# Redesigning a minibinder for an Arm DNA-binding domain

The target is an Arm DNA-binding domain-containing protein from Comamonadaceae.

Target sequence: MAKVVFTAGRVSAFNCPTDKSQAFMWDATAAGLGLRATPAGKPAYVYQGVYQGKDIRLTIGSPGAWTIEQARDKAKA

Starting binder: MSVEGMIEFLEELAKDPNKWVAYKETDEGILDLAVVDGPNPLNYKPDGLPDPNGRKIVSVRRAIEIIKEFIAEQ

Predicted complex (target, then binder):
């Protein structure tokens, strides 16, 4: 799973290729924080957590509503 | 965010009557949930949600139960 440090530029430039149903980018700074994009929609922040090998993903909001630091603060909760 | 943190976040969110959750279990076995807004979820058009076909829309409180059931499975 490739991780990058989220920056305003990388978040704003992130998009889903038109031949894919969705794409993910994962933050290197805040474990479990990601950004999900679709060809038709705006990217949204997503959190992924694991409990005893079971993966749960929760999408909660868009970068327009949240700064990167706000999203990272939520990821620490 | 821990799974316990996700539950705590959703418990606070449950106080807002305009919040709902669209969810599915993916082919990879991930429980994939998204918070959605809407005064009437039966008419909701899931803008920005990937793969809206096959998702179920439930109350936030029901979504909390679903998470708890999912992590209790073995």
């Amino acid at each position: 799973m490739a991780k990058v440090v989220f920056t305003a530029g990388r978040v704003s430039a992130f998009n889903c290729p038109t031949d894919k149903s969705q794409a993910f980018m994962w933050d290197a700074t805040a474990a479990g924080l990601g950004l999900r994009a679709t060809p038709a929609g705006k990217p949204a922040y997503v959190y992924q957590g694991v409990y005893q090998g079971k993966d749960i993903r929760l999408t909660i909001g868009s970068p327009g509503a949240w700064t990167i630091e706000q999203a990272r603060d939520k990821a620490k909760a | 965010m821990s799974v316990e943190g996700m539950i705590e976040f959703l418990e606070e969110l449950a106080k807002d009557p305009n919040k709902w959750v669209a969810y599915k279990e993916t082919d990879e076995g991930i429980l994939d949930l998204a918070v959605v807004d809407g005064p009437n979820p039966l008419n909701y058009k899931p803008d920005g949600l990937p793969d809206p076909n096959g998702r179920k829309i439930v109350s936030v409180r029901r979504a909390i139960e679903i998470i708890k059931e999912f992590i209790a499975e073995q």

All structures and outcomes here are computed predictions about the binding interface, not measurements.

## M1I/E4W/L31D/I67V

Problem: The binder's Met1 rests against target Tyr47, Lys74 and Ala75, and its Leu31 pairs backbones with target Asp55 and Arg57. Binder Ile67 grazes target Ile56, while Glu4 has no steady partner. What does M1I/E4W/L31D/I67V do?

Solution: It is predicted to diminish binding greatly, leaving no reliable pose. Aspartate suits strands poorly and may disturb the pairing, though no replacement is isolated.

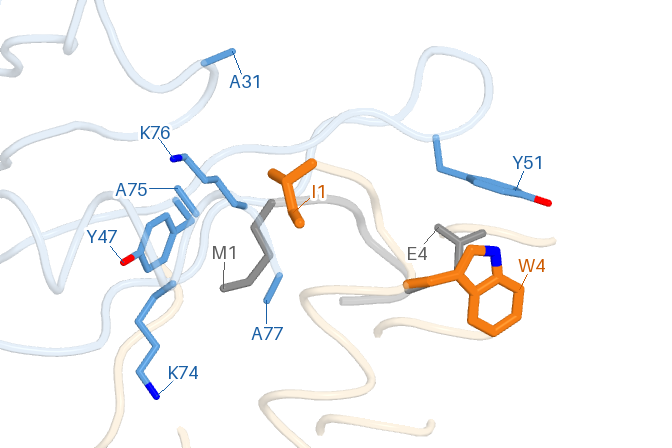
M1I/E4W on the earlier pose near target Tyr47 and Tyr51, with old side chains gray, new ones orange and target residues blue. Dashes in these pictures mark polar contacts in a single prediction; a bond that most other predictions lack is treated as absent in the text.

## S2R/L31I/D32S/A34E

Problem: In the binder's pairing strand, Asp32, next to Leu31, forms a salt bridge with target Arg57, and Ala34 meets target Thr59. Binder Ser2 brushes target Ala77. How does S2R/L31I/D32S/A34E fare?

Solution: A weaker binder is expected. Ile31 keeps its backbone bonds, but Ser32 loses the salt bridge and binder Val35 its backbone bond to target Thr59. Both losses plausibly contribute.

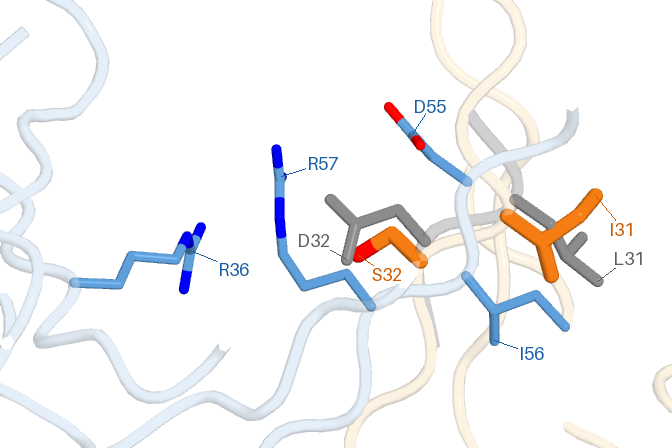
L31I/D32S beside target Arg36, Asp55 and Arg57.

## D47R/R55Y

Problem: In the binder's loop, Asp47 has no steady contact, and Arg55 lies near target Arg36. What follows from D47R/R55Y?

Solution: The pair is predicted to boost binding, so this variant becomes the template for further replacements. Tyr55 lightly touches target Arg36, while Arg47 approaches the similarly charged target Lys42. Relief of repulsion at position 55 is the likelier benefit.

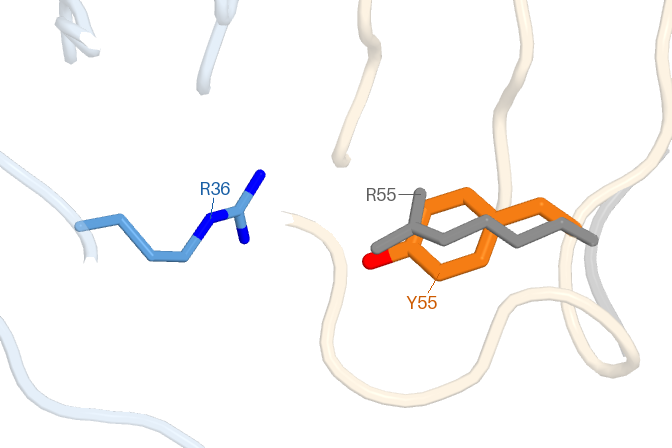
R55Y beside target Arg36.

## I30M/L33N/L49E/K56R

Problem: On the binder strand, Ile30 lies against target Asp55 and Arg57, and Leu33 pairs backbones with target Arg57 and Thr59. Binder Leu49 skims target Arg36 and Thr38; binder Lys56 lacks a steady partner. What does I30M/L33N/L49E/K56R change?

Solution: This variant is expected to be a stronger binder and becomes the template. Met30 additionally reaches target Gln48 and Ile56. Asn33 keeps the pairing, meets target Leu58 and hydrogen-bonds through its side chain to the target's Arg57 backbone. These strand contacts probably matter most, since Glu49 and Arg56 make no steady contact.

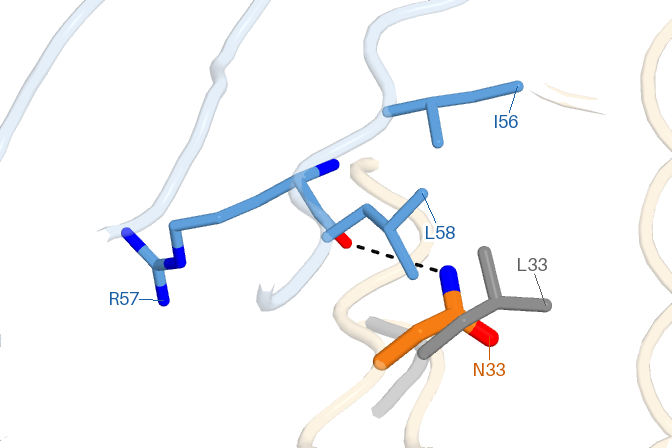
L33N beside target Ile56, Arg57 and Leu58.

## M1Q/V3M

Problem: Binder Met1 now nestles against target Tyr47, Ile60 and Lys74, its backbone bonding to target Tyr47, Tyr51 and Ala75. In the binder's first helix, Val3 touches target Tyr51. How does M1Q/V3M compare?

Solution: A much weaker binder is expected. Met3 still meets Tyr51, but Gln1 only grazes target Ala77, suggesting that the terminus loses its anchor without compensation.

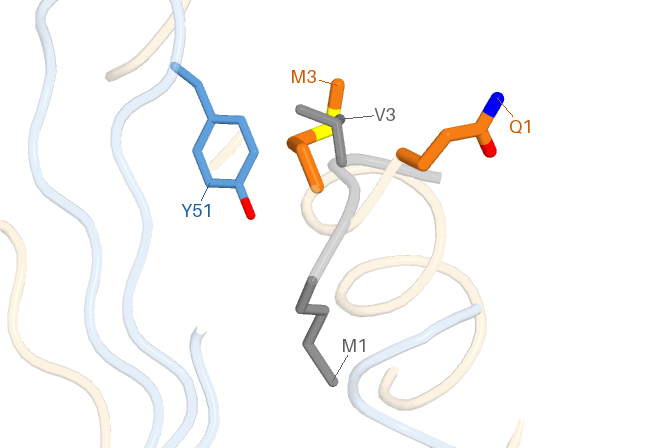
M1Q/V3M near target Tyr51, with the old binder overlaid on the new pose.

## F9M/N33S

Problem: From the binder's first helix, Phe9 contacts target Leu58, Thr59, Ile60 and Lys74. Binder Asn33 bonds to the target strand and touches Leu58. What is the effect of F9M/N33S?

Solution: Binding is predicted to diminish. Ser33 preserves the hydrogen bonds and Met9 meets target Tyr47, Ile60 and Lys74, but neither packs against Leu58. That loss, with rearranged contacts at binder Met1, may explain the decline.

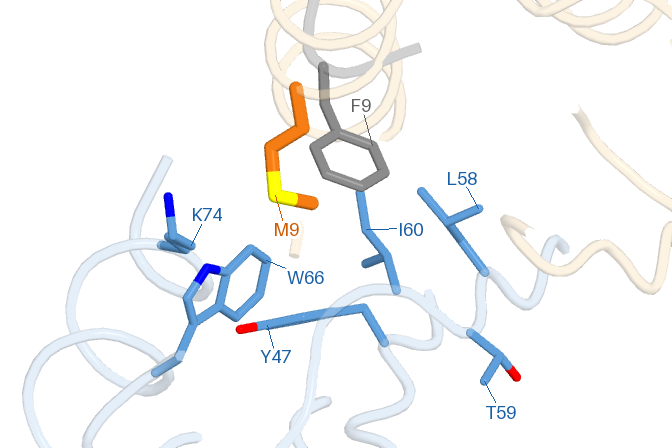
F9M among target Tyr47, Leu58, Ile60 and Lys74.

## M1W/M30W

Problem: Binder Met1 sits by target Tyr47 and Lys74, while binder Met30 spans target Gln48, Asp55, Ile56 and Arg57. What happens with M1W/M30W?

Solution: The variant is expected to be a far weaker binder, and its placement is uncertain. Rigid, bulky rings may not fit where flexible methionines do.

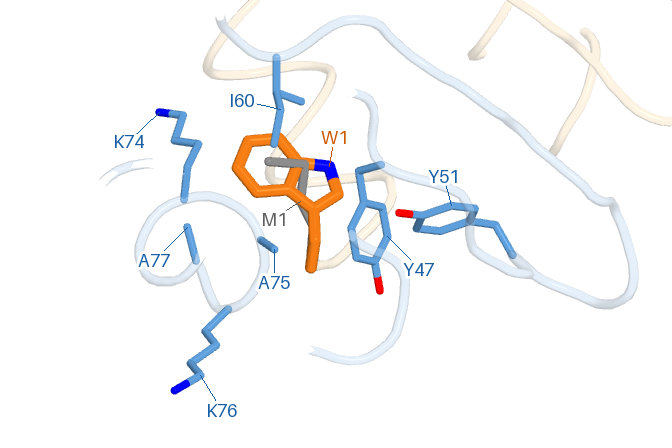
M1W on the earlier pose, near target Tyr47, Ile60 and Lys74.

## M1Y/G5L/D32K/Y55W

Problem: Besides Met1, this variant replaces binder Gly5, which grazes target Ala77; Asp32, now salt-bridged to target Arg36 and Arg57; and Tyr55, which brushes target Gln22 and Arg36. How does M1Y/G5L/D32K/Y55W fare?

Solution: It is predicted to diminish binding sharply, with no dependable pose. Lys32 would face two positive arginines, a likely penalty, although the other replacements could also contribute.

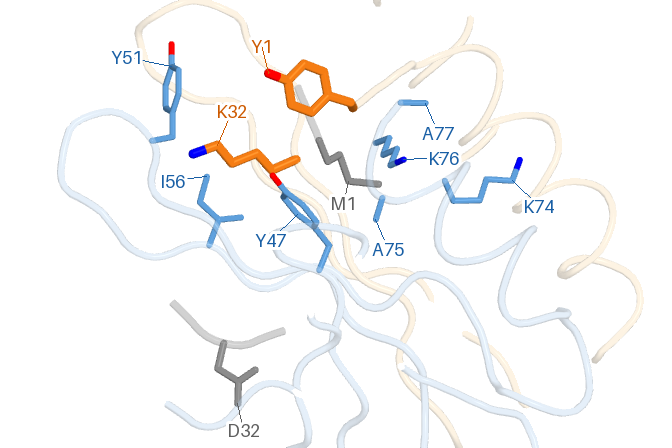
M1Y/D32K with target Tyr47, Tyr51, Ile56 and Lys74.

## G5A/F70D

Problem: Binder Gly5 borders target Ala77, and Phe70, in the binder's second helix, leans on target Lys54 and Ile56. What does G5A/F70D do?

Solution: Expect a much weaker binder, with no settled pose. Aspartate might attract Lys54, but probably cannot replace the ring's nonpolar packing. Ala5's share is unknown.

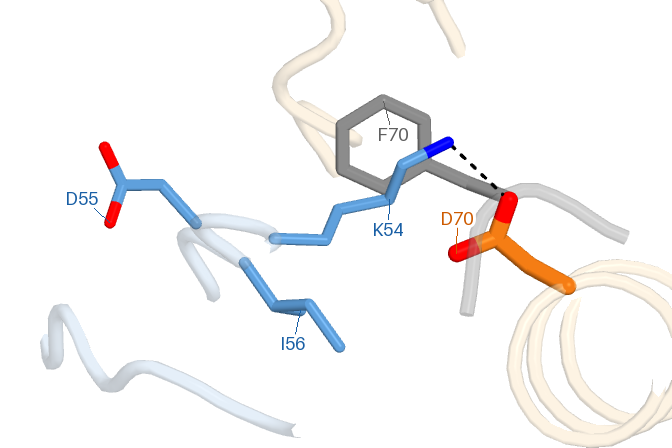
F70D beside target Lys54, Asp55 and Ile56.

## M1Q/L10F

Problem: Binder Met1 contacts target Tyr47, Ile60 and Lys74, and the first helix's Leu10 meets target Leu58. What comes of M1Q/L10F?

Solution: Binding is predicted to diminish greatly. Phe10 retains the Leu58 contact, whereas Gln1 makes only glancing contacts and loses the backbone hydrogen bonds, pointing again to a loosened terminus.

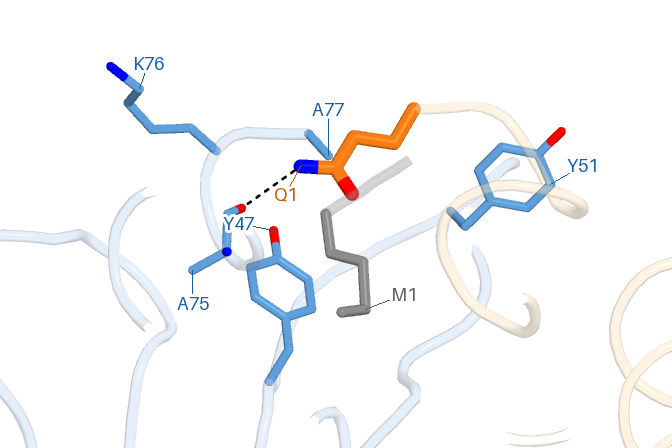
M1Q near target Tyr47, Tyr51 and Ala75, with the old binder overlaid on the new pose.

## M1Q/V3A/F9T/M30L

Problem: Binder Met1 and Phe9 share target Ile60 and Lys74, Val3 meets target Tyr51, and Met30 reaches target Gln48. How does M1Q/V3A/F9T/M30L compare?

Solution: A far weaker binder is expected. Ala3 holds its contact, but Gln1 and Thr9 scarcely reach the target, and Leu30 loses Gln48. A new salt bridge from binder Glu12 to target Lys74 apparently cannot offset the losses.

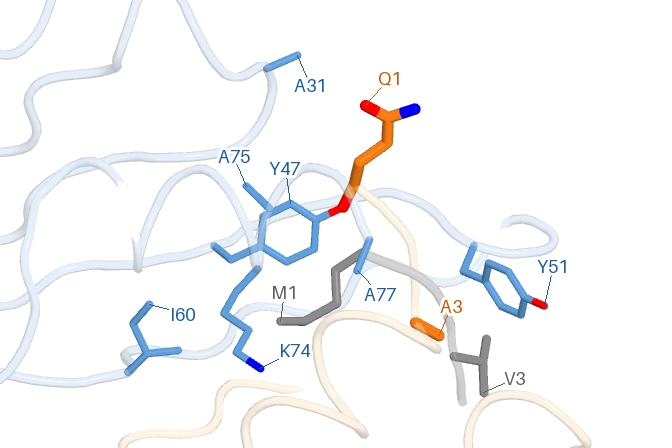
M1Q/V3A near target Ala31, Tyr51 and Ala75.

## M1N/Y55H

Problem: Binder Met1 bonds to target Tyr47, Tyr51 and Ala75, while binder Tyr55 skims target Gln22 and Arg36. What follows from M1N/Y55H?

Solution: These replacements are predicted to diminish binding substantially. Neither new residue has a steady partner. Position 1 has more to lose and is the likelier cause.

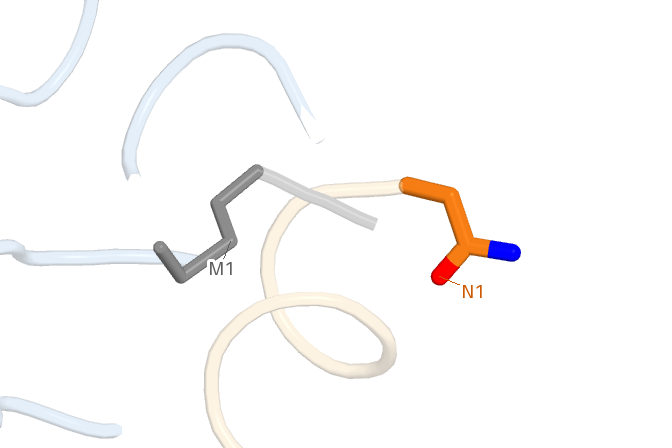
M1N, with the old binder overlaid on the new pose and no target residue near enough to draw.

## G5Y/M30Q

Problem: Binder Gly5 grazes target Ala77, and binder Met30 covers target Gln48 and Asp55 through Arg57. What is the effect of G5Y/M30Q?

Solution: This is expected to be a much weaker binder. Tyr5 presses against Ala77, and Gln30 hydrogen-bonds to Asp55 and Arg57 but packs only against Asp55. Binder Met1 also changes partners. The new polar bonds seem not to repay the lost packing.

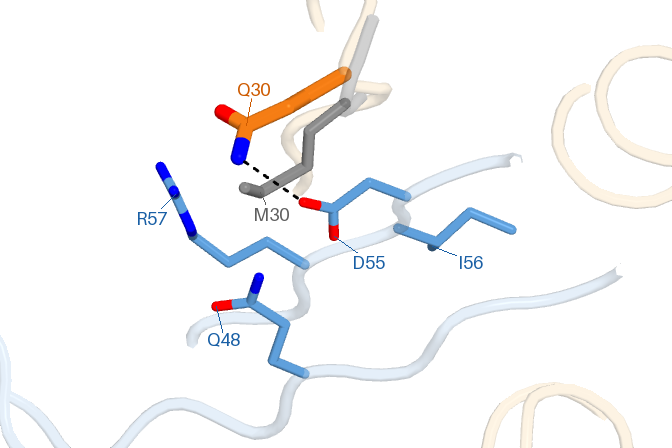
M30Q beside target Gln48, Asp55, Ile56 and Arg57.

## F9Y/L31G

Problem: Binder Phe9 lies against target Leu58 and Ile60, and binder Leu31 pairs with target Asp55 and Arg57. How does F9Y/L31G fare?

Solution: Predicted binding diminishes steeply, and no trustworthy pose emerges. Flexible glycine may loosen the strand, or the tyrosine hydroxyl may fit poorly.

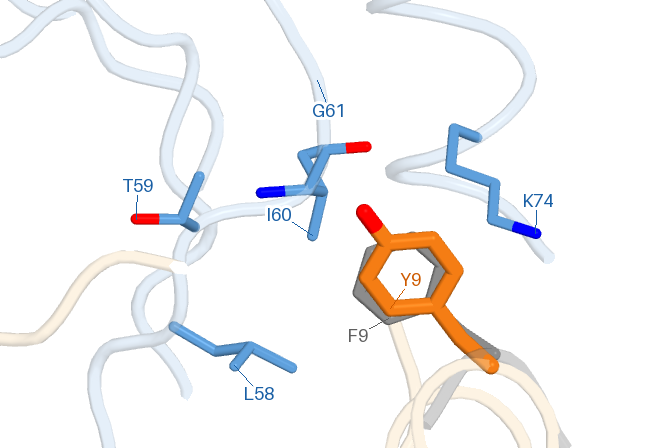
F9Y on the earlier pose, near target Leu58, Ile60 and Lys74.

## D32N/F70M

Problem: Binder Asp32 bridges target Arg36 and Arg57, while binder Phe70 covers target Lys54 and Ile56. What happens with D32N/F70M?

Solution: A far weaker binder is expected, without a reliable placement. Asparagine keeps aspartate's size but not its charge, suggesting that the charge matters, though losing the ring may also hurt.

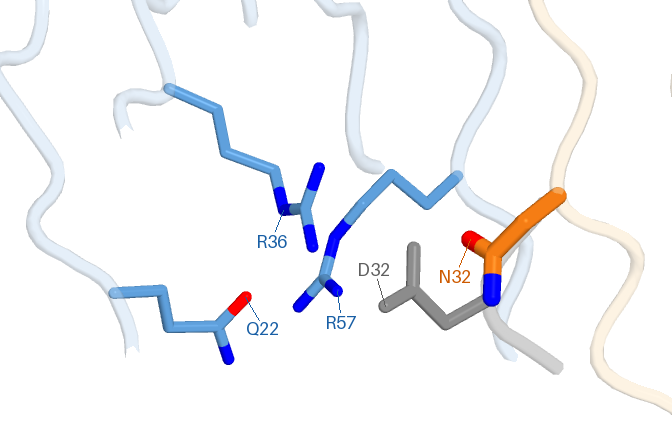
D32N near target Gln22, Arg36 and Arg57.

## G5E/F9Y/N33L/P46F

Problem: Binder Gly5 brushes target Ala77, binder Phe9 and Asn33 both touch target Leu58, and the binder loop's Pro46 has no steady contact. What does G5E/F9Y/N33L/P46F do?

Solution: It is predicted to diminish binding greatly. Glu5 meets Ala77, Tyr9 contacts target Ile60 and Trp66, and Phe46 stays unengaged. Leu33 pairs backbones but loses the side-chain bond to target Arg57. That loss and reduced packing against Leu58 are plausible causes.

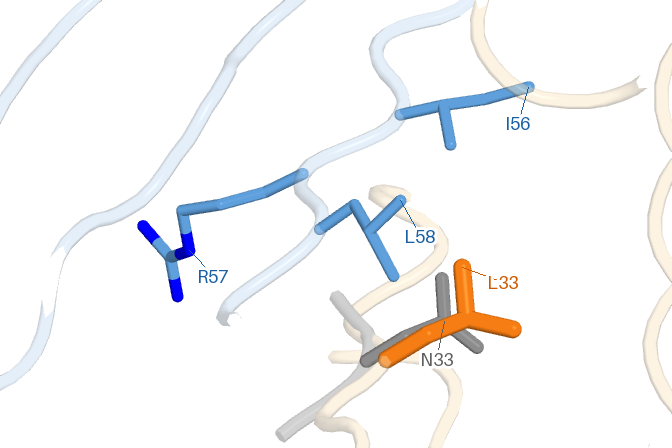
N33L beside target Ile56, Arg57 and Leu58.

## L31E/F70D

Problem: Binder Leu31 pairs with target Asp55 and Arg57, and binder Phe70 rests on target Lys54 and Ile56. How does L31E/F70D compare?

Solution: The variant is expected to be a much weaker binder, its pose unresolved. Two carboxylates probably sit badly near nonpolar Ile56 and acidic Asp55.

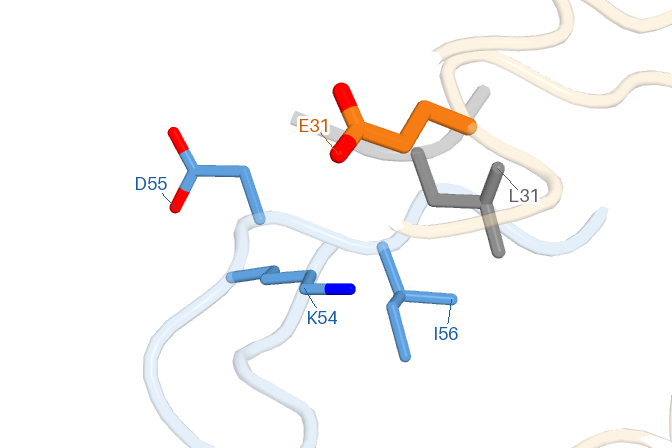
L31E near target Lys54, Asp55 and Ile56.

## M1S/F9D

Problem: Binder Met1 packs against target Tyr47, Ile60 and Lys74, and binder Phe9 against target Leu58, Thr59, Ile60 and Lys74. What comes of M1S/F9D?

Solution: The pair is predicted to boost binding and is kept. Ser1 meets target Tyr51, and Asp9 forms a salt bridge with target Lys74. Binder Ser2 now hydrogen-bonds to the backbone of target Ala75, and binder Val3 reaches target Tyr47, although binder Met6 and Leu10 lose some contacts. The helix seems to settle differently, compensating for the lost side chains. Neither replacement is tested alone.

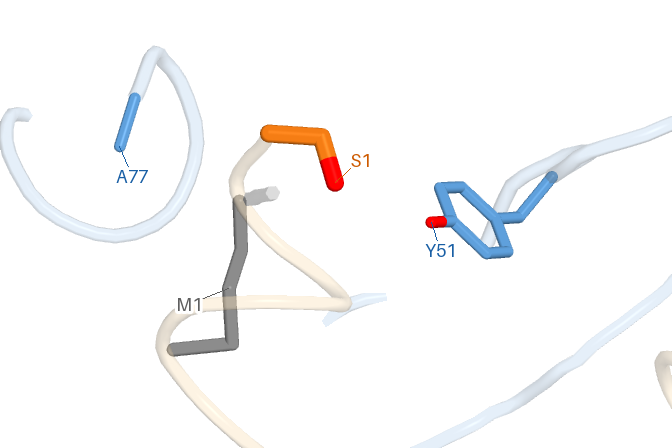
M1S near target Tyr51 and Ala77, with the old binder overlaid on the new pose.

## M1S/F9D/I30M/L33N/D47R/L49E/R55Y/K56R

The best design carries these replacements. Its interface is confidently modelled, and it is expected to be a much stronger binder than the starting design.

Final binder: SSVEGMIEDLEELAKDPNKWVAYKETDEGMLDNAVVDGPNPLNYKPRGEPDPNGYRIVSVRRAIEIIKEFIAEQ

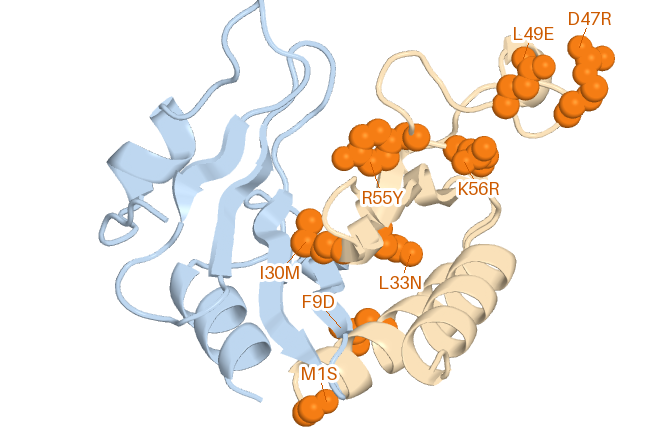
The final complex, with the target pale blue, the binder pale orange and side chains that differ from the start as orange spheres.

The predictions favor a binder strand paired with target Asp55 through Thr59. It carries flexible, nonpolar Met30, strand-compatible Leu31, acidic Asp32 for target Arg36 and Arg57, and Asn33, which combines hydrogen bonding with packing against target Leu58. Nearby, neutral binder Tyr55 hydrogen-bonds to target Gln22 and Arg36.

On the binder's helices, they favor nonpolar Val3 and Met6 against target Tyr47 and Leu58, and aromatic Phe70 against target Lys54. At the amino-terminal end, small Ser1 together with acidic Asp9 is preferred, whereas every other variant replacing Met1 is predicted to bind far more weakly.

Because replacements come in groups, the cautions are inferences: avoid glycine or acids at binder position 31, loss of the negative charge at 32, a positive charge at 55, bulky rings at 1 or 30, and aspartate at 70.